A tryptophan, its broad indole ring projecting from a β-strand, is the most distinctive residue at this site on CutA, the divalent-cation tolerance protein of Pseudomonadota. The site also takes in a nearby loop and parts of two helices, and the binder is a nanobody. All structures and binding effects described here come from computation, and none has been measured.

Target sequence: MVEEADEPVFIYTTFATREAAAQVGGQLVEERVAACVNIYPGMVSIYSWEGTLEQAEEVGMLVKTRRARAEEAVAALERLHPYDTPAVLVIPTSGGSDNYRRWIKAMTEPAAEPPAAMEPGSESGPDGP

Starting nanobody: QVQLVESGGGLVQAGGSLRLSCAASGFTFSTAYMAWYRQAPGKQRELVAAITSRDGIIYADFVKGRFTISRGNAKNTVYLQMNSLSVEDTAVYYCATSSPRRNRPDETYWGQGTQVTVSS

Computed backbone of the complex, before any changes:
């Protein structure tokens, strides 16, 4: 059973290009506010701008994190995002694979620097996404 | 009309430094997304560094630690300080902006580029 603070959430956002999504998404993972990001090119956005219906190609991004880190991830997205007012929406989950949820928690804990001790062996980390 | 004019490129020996400048006009500079891209011959244009409307800074992995992006709002200019240059940094460097007209996807506007050549 996973505690409420550790329950996964998705954060949905969009970018004009795949490159921008990859750079911002990579930074979120490096800051450990996200366990991973999934990037979906080929999206068409349709919206009204000054009374005119317009459309553009965009890239969707789904950020996988846990509830305890969601506010920090949203703040980082707003800071790093190329848009002035980007779409950044938190989507809760109602459950999931225990192993995957534990992996998300492990990847979104503050960076735990191993002690500087010189140990002969180290244990393997958890499996990736 | 958005205009971006790069300067500061040139020939430099490996290990050296250059400072690129991009003078901007035709939009509200102080809150604009500003970026540097580069394109080497036969390669795709790639992001080097960006500074966002909220002063978030992004660097591509290949330039982390060597380059610094900054902006001078009084001069409507974005800068790229490039240190510890290597031959792999040889490329045309482009200034870019996305000048959003509120909350919609925007077009990317490009400068003409400035050549950086790093000799071994």
């Amino acid at each position: 059973m996973v505690e409420e603070a550790d329950e996964p959430v998705f954060i949905y956002t969009t970018f004009a290009t795949r490159e921008a999504a990859a750079q911002v998404g990579g930074q979120l993972v490096e800051e450990r506010v996200a366990a991973c990001v999934n990037i979906y090119p080929g999206m068409v956005s349709i919206y009204s701008w000054e009374g005119t219906l317009e459309q553009a190609e965009e890239v969707g991004m789904l950020v996988k994190t846990r509830r305890a880190r969601a506010e920090e991830a949203v703040a980082a997205l707003e800071r790093l995002h190329p848009y002035d007012t980007p779409a950044v929406l938190v989507i809760p989950t109602s459950g999931g694979s225990d192993n995957y949820r534990r992996w998300i928690k492990a990847m979104t804990e503050p960076a735990a620097e191993p002690p500087a001790a010189m140990e002969p062996g180290s244990e393997s980390g958890p499996d990736g996404p | 009309q958005v205009q971006l004019v790069e300067s500061g490129g040139g020939l430099v020996q490996a290990g050296g430094s250059l400072r690129l400048s991009c003078a901007a006009s035709g939009f509200t500079f102080s809150t604009a997304y500003m970026a540097w891209y580069r394109q080497a011959p036969g390669k795709q244009r790639e992001l080097v560094a960006a500074i966002t409307s909220r002063d978030g800074i992004i660097y591509a992995d290949f330039v982390k630690g060597r380059f610094t992006i900054s902006r001078g709002n009084a001069k409507n200019t974005v800068y790229l300080q490039m240190n510890s240059l290597s031959v792999e940094d040889t490329a045309v460097y482009y200034c870019a902006t996305s000048s959003p007209r509120r909350n919609r996807p925007d077009e990317t506007y490009w400068g003409q580029g400035t050549q950086v050549t790093v000799s071994s």

Numbering runs sequentially along each chain and follows no antibody scheme. At the outset, the binder's CDR3 lays R101 and R102 against the tryptophan, target W49, while binder R104 reaches target Y47 and E54. In CDR2, T52, R54 and I58 gather around target R79 and L80 at the end of a helix. Y33 of CDR1 rests on target P82, and framework L47 on target Q23. Each mutant carries one or more swaps and is compared with the incumbent, the best design so far.

The first mutant, G56A, adds a methyl group to a CDR2 glycine that grazes target R79 and L80. The swap is expected to hurt badly and is dropped. The nanobody can no longer be placed on the target with confidence. Glycine may permit a backbone turn, or a close approach to the helix, that even alanine obstructs.

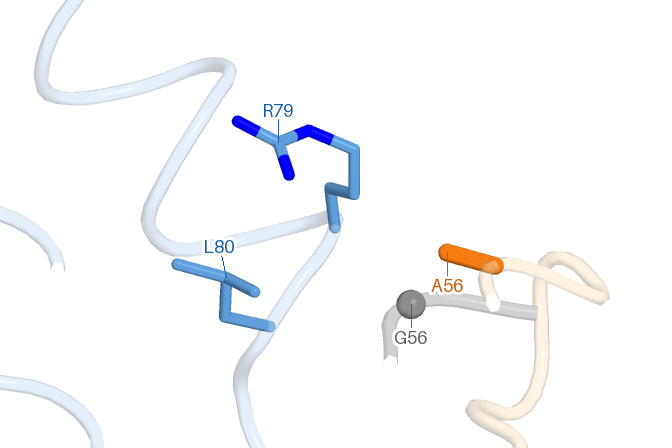
G56A beside target R79 and L80, with the old side chain in gray, the new one in orange and target residues in blue. Only one of the repeated predictions is pictured each time, with dashes for its possible hydrogen bonds; the description keeps to bonds found in a majority of the models.

Next door, I57K replaces an isoleucine that only brushes target L80. The modelled interaction gets stronger, and this mutant becomes the incumbent. Lysine touches L80 just as lightly, so the contacts do not explain the gain. A charged side chain may simply suit an exposed position better.

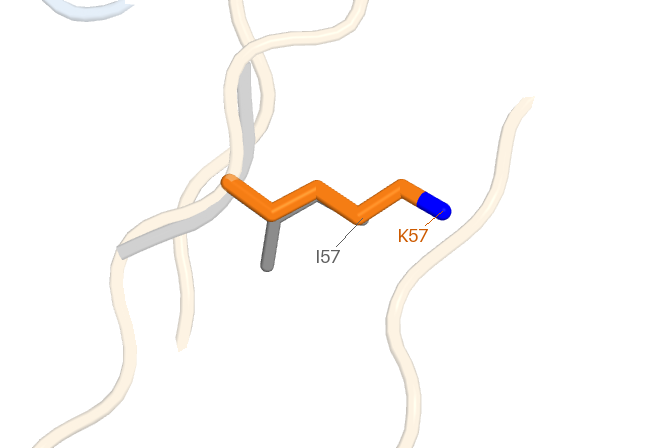
The I57K swap, with no target residue near enough to draw.

R101N + R102N + R104L removes three CDR3 arginines. In the incumbent, R101 and R102 lie against target W49, R101 forms a salt bridge with target E54, and R104 rests on target Y47 and Y83. The mutant is far inferior by the score and is discarded. No reliable binding arrangement emerges. Arginine can both stack on aromatic rings and pair with acids, so the loss of that chemistry is a plausible cause, though no single swap can be blamed.

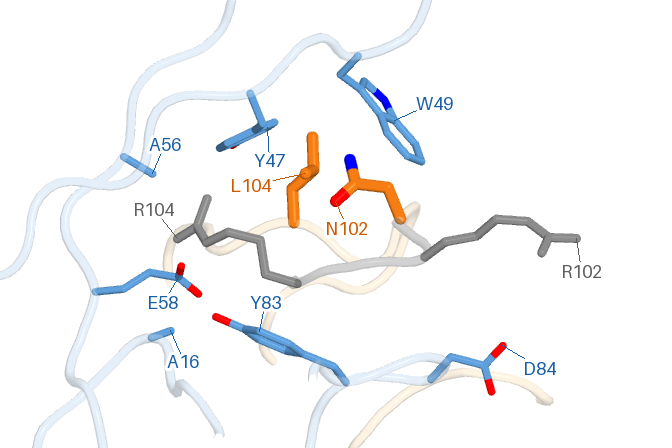
R104L and R102N amid target residues including Y47, W49 and Y83.

In CDR1, T31S takes a methyl group from a threonine in marginal contact with target D84. Predicted affinity is essentially unchanged, and the incumbent stays. Serine makes no lasting contact with the target, which suggests that the methyl contributes little.

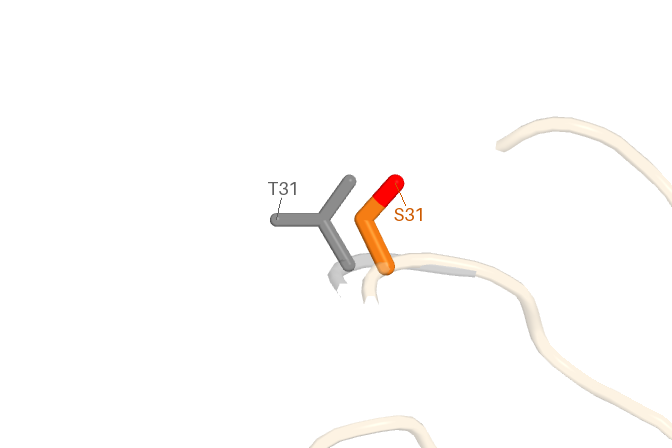
The T31S swap, with no target residue in drawing range.

T31V keeps the branched shape of that threonine, at the fringe of target D84, but replaces its hydroxyl with a methyl. The score again shows no real difference, and T31 is retained. Valine also fails to engage the target steadily, so the hydroxyl appears dispensable too.

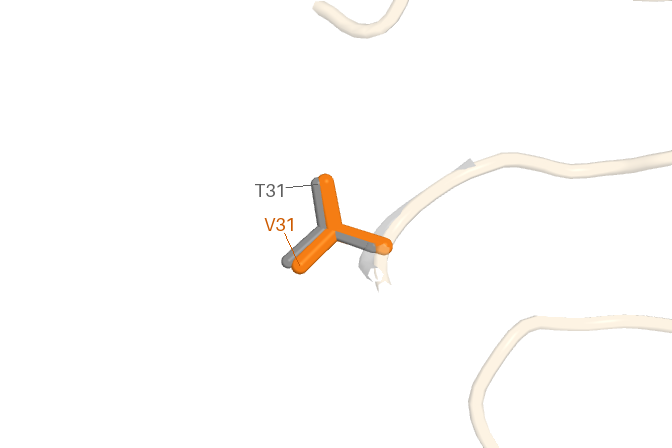
The T31V swap, with no target residue close enough to show.

R54S shortens a CDR2 arginine that lies along target R79 and hydrogen-bonds to the backbone of target D84. It is expected to reduce affinity sharply and is not kept. The model finds no dependable placement for the mutant. Serine is probably too short to span the helix end and the loop as arginine does.

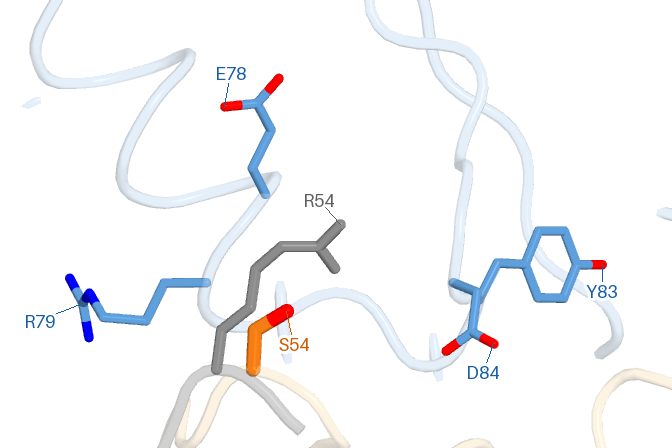
R54S with target E78, R79, Y83 and D84.

I58T puts a smaller, polar side chain in CDR2, where isoleucine contacts target Q23, V24 and L80. This swap is expected to help, and it joins I57K in the incumbent. Threonine still sits against Q23 and V24 and adds a hydrogen bond to Q23. Binder L47 now packs against target E19, and its backbone hydrogen-bonds to E19 and Q23. The smaller residue seems to let the framework settle onto this helix.

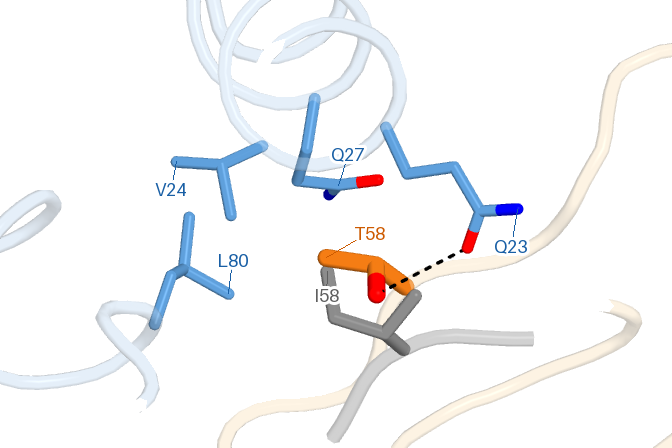
I58T with target Q23, V24, Q27 and L80.

Y33L exchanges the CDR1 ring that rests on target P82 for a branched aliphatic group. The modelled interaction gets much weaker, so tyrosine stays. Leucine still meets P82, and binder R54 gains a hydrogen bond to the backbone of target Y83. However, binder T58 loses its hydrogen bond to target Q23, binder R104 its salt bridge to target E54, and binder P105 its packing on target E58. Aromatic rings stack well on proline, and this pairing may set the angle of the whole nanobody.

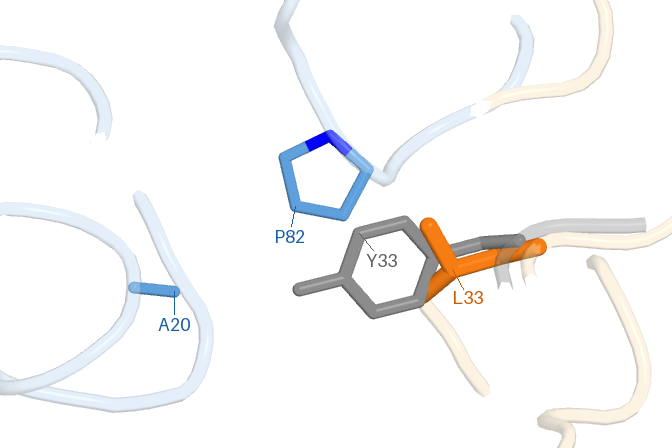
Y33L with target A20 and P82.

T52H + G56W + R102P alters two binder loops. T52 hydrogen-bonds to the backbone of target R79 and leans on target L80, while G56 skims both. R102 covers target W49 and shares a backbone hydrogen bond with target T85. The combination is expected to hurt severely and is rejected. No trustworthy complex is predicted. Bulky rings at 52 and 56 could crowd the helix end, consistent with G56A, but the effects cannot be separated here.

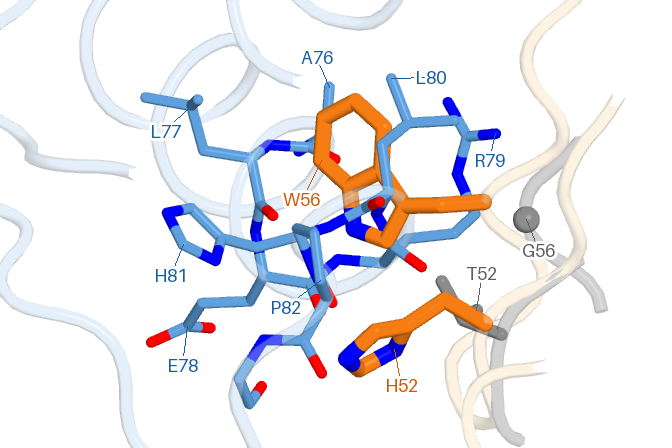
T52H and G56W laid onto the earlier design's pose, near target residues including R79, L80 and H81.

R102P by itself replaces the arginine that lies on target W49 and pairs its backbone with target T85. This mutant is inferior by the score, and the incumbent stands. Proline keeps the W49 contact, but the T85 bond disappears. With these neighbors, its rigid ring may hold CDR3 out of register with the target loop.

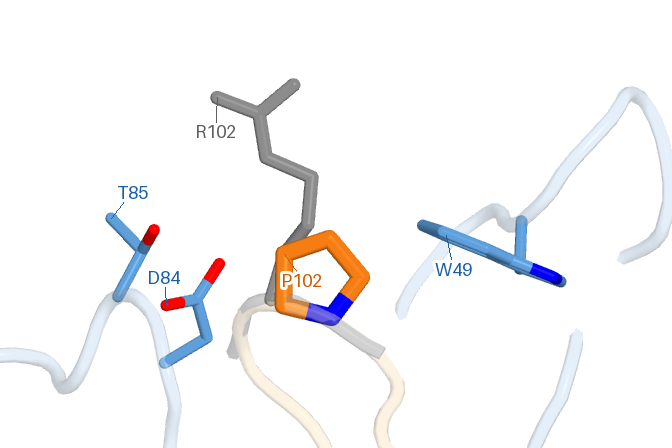
R102P with target W49, D84 and T85.

T58Y installs a large ring where threonine hydrogen-bonds to target Q23 and contacts target V24. The swap is expected to reduce affinity greatly and is set aside. Tyrosine touches target Q23, V24 and L80 and bonds to the L80 backbone, yet the Q23 hydrogen bond is gone, as are the backbone bonds from binder L47 to target E19 and Q23. Its bulk probably props the framework away from the helix.

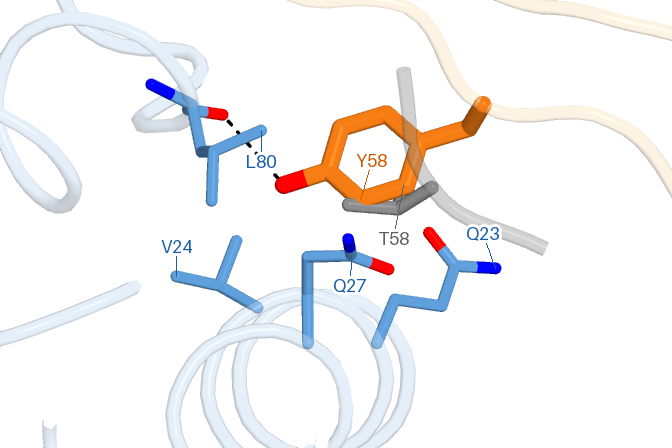
T58Y with target Q23, V24, Q27 and L80.

S99G + R101K + R102P remodels CDR3. S99 has no persistent target contact, both arginines lie against target W49, and the R102 backbone bonds to target T85. Together the swaps are expected to enhance affinity, and all three enter the incumbent. K101 and P102 stay on W49, K101 forms a salt bridge with target E54, and the P102 backbone hydrogen-bonds with target D84 and T85. Since R102P alone is unfavorable, context evidently matters. Glycine's flexibility may accommodate the proline, or lysine may anchor the loop, but neither swap is tested alone.

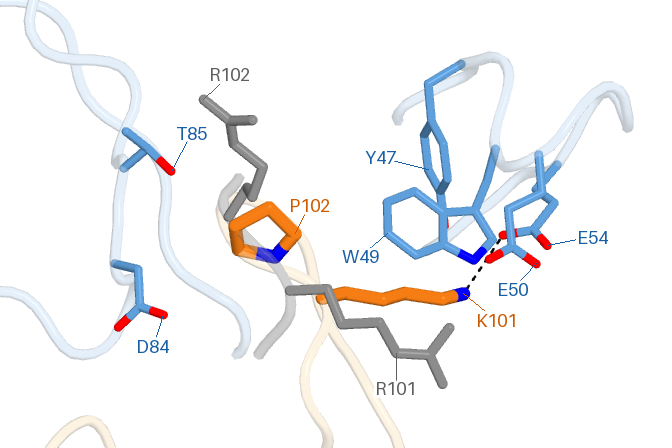
R102P and R101K amid target residues including W49, E54, D84 and T85.

R104S truncates a CDR3 arginine that now lies across target Y47 and W49 and hydrogen-bonds to the backbone of target S48. The modelled interaction becomes far weaker, and R104 is kept. Serine has no stable partner. Binder P102 leaves W49 to rest on target D84 and loses its main-chain pairing with D84 and T85, whose backbones bond to binder N103 instead. The long arginine apparently holds CDR3 in place over the aromatic patch.

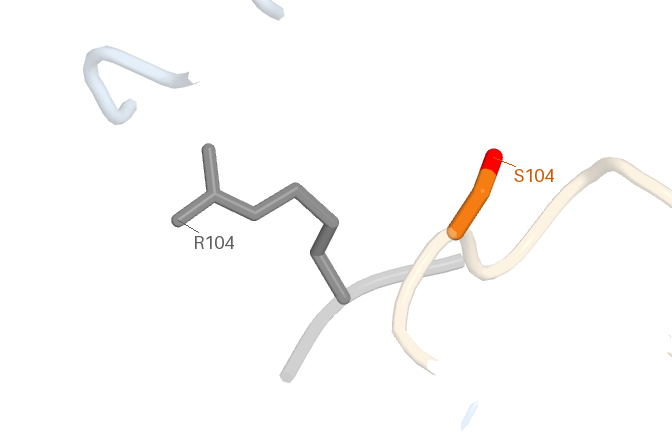
R104S, with the old binder laid onto the new pose and no target residue near enough to draw.

T31G removes the CDR1 side chain that lightly touches target D84. This swap is expected to hurt and is not adopted. Glycine still grazes D84, and binder K101 gains a hydrogen bond to target Y47, but binder L47 loses its packing on target E19 and its backbone bonds to E19 and Q23. Because serine and valine were tolerated in an earlier incumbent, added backbone freedom is a likelier cause than any lost contact at 31.

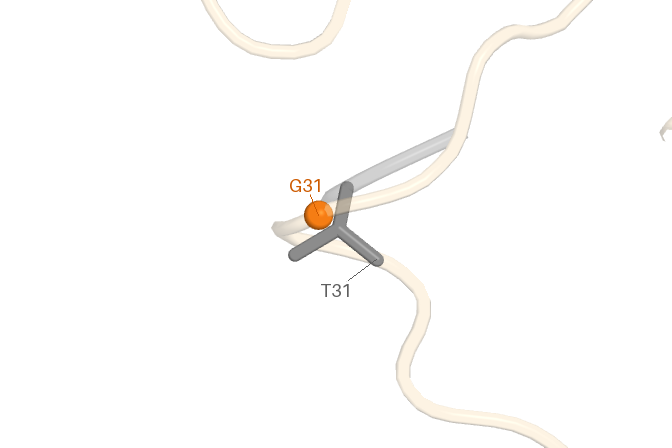
The T31G swap, with no target residue within drawing distance.

T58Q + P102N + N103P changes both ends of the interface. Binder T58 bonds to target Q23 and contacts V24, binder P102 sits on target W49 and bonds to D84 and T85, and binder N103 rests on T85. By the score the mutant is greatly inferior, and it goes no further. Q58 scarcely reaches Q23, N102 keeps only the W49 contact, and P103 moves to target Y47. Binder T31 settles on D84, while binder L47 loses its hold on target E19 and its bond to Q23. Both ends seem disturbed, with each swap's share unknown.

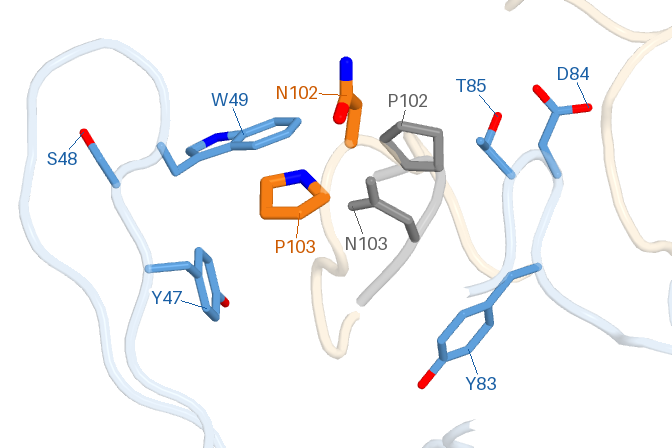
P102N and N103P amid target residues including Y47, W49, D84 and T85.

T52N substitutes an amide for the CDR2 threonine that bonds to the backbone of target R79 and presses on target L80. It is expected to reduce affinity substantially, so threonine remains. Asparagine bonds to the backbones of target R79 and H81, and binder S53 to target D84. But the L80 packing is lost, along with the binder L47 contacts to target E19 and its bond to Q23. New hydrogen bonds apparently cannot make up for a poorer overall fit.

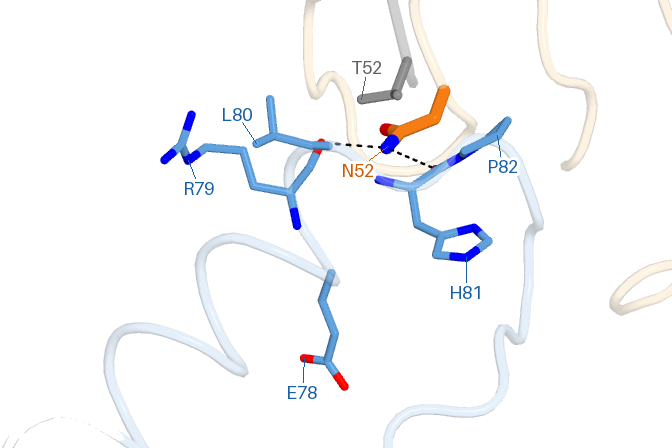
T52N with target E78, R79, L80, H81 and P82.

Y33M + T52N + K101V involves every CDR, replacing the ring on target P82, the threonine at target R79 and L80, and the lysine that meets target W49 and E54. The modelled interaction gets very much weaker, and the incumbent is unchanged. The mutant's position on the target is left uncertain. T52N, damaging alone, probably contributes, while the parts played by the other swaps are unresolved.

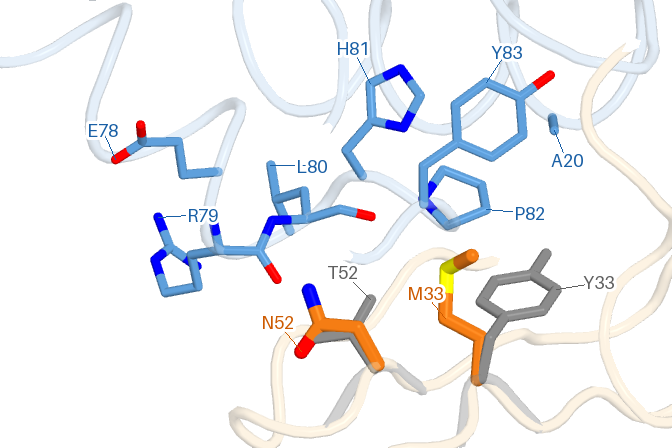
Y33M and T52N laid onto the earlier design's pose, near target residues including R79, L80 and P82.

The best design overall carries I57K + I58T + S99G + R101K + R102P. It is far superior to the starting nanobody by the score, and its interface is predicted with confidence.

Final nanobody: QVQLVESGGGLVQAGGSLRLSCAASGFTFSTAYMAWYRQAPGKQRELVAAITSRDGKTYADFVKGRFTISRGNAKNTVYLQMNSLSVEDTAVYYCATSGPKPNRPDETYWGQGTQVTVSS

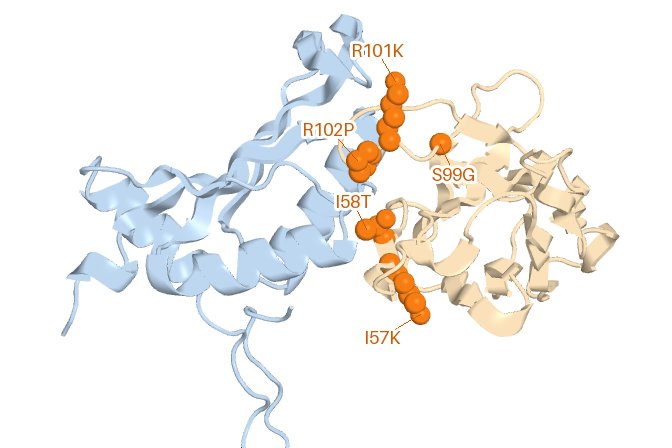
The whole final complex, with the target in pale blue, the binder in pale orange and side chains that differ from the start as orange spheres.

The predictions favor a binder that covers the target's aromatic strand and its helices at once. Over target Y47 and W49, they favor a long arginine at binder position 104, with K101 reaching target E54 and P102 presenting its backbone to target D84 and T85. That proline is favored only in the company of G99 and K101. Around target R79 to D84, the preferred binder residues are an aromatic ring at 33, a threonine at 52 that both bonds and packs, an arginine at 54 and a glycine at 56. At target Q23, a small hydrogen-bonding residue at binder position 58 appears to let framework L47 close onto the helix. On the binder's periphery, lysine is preferred to isoleucine at 57, and position 31 accepts serine or valine.

The predictions argue against bulk at binder positions 56 and 58, glycine at 31, leucine at 33, and cutting R54 or R104 down to serine. They also disfavor swaps such as T52N and T58Y, which make a new local hydrogen bond while loosening the framework's contact with the target.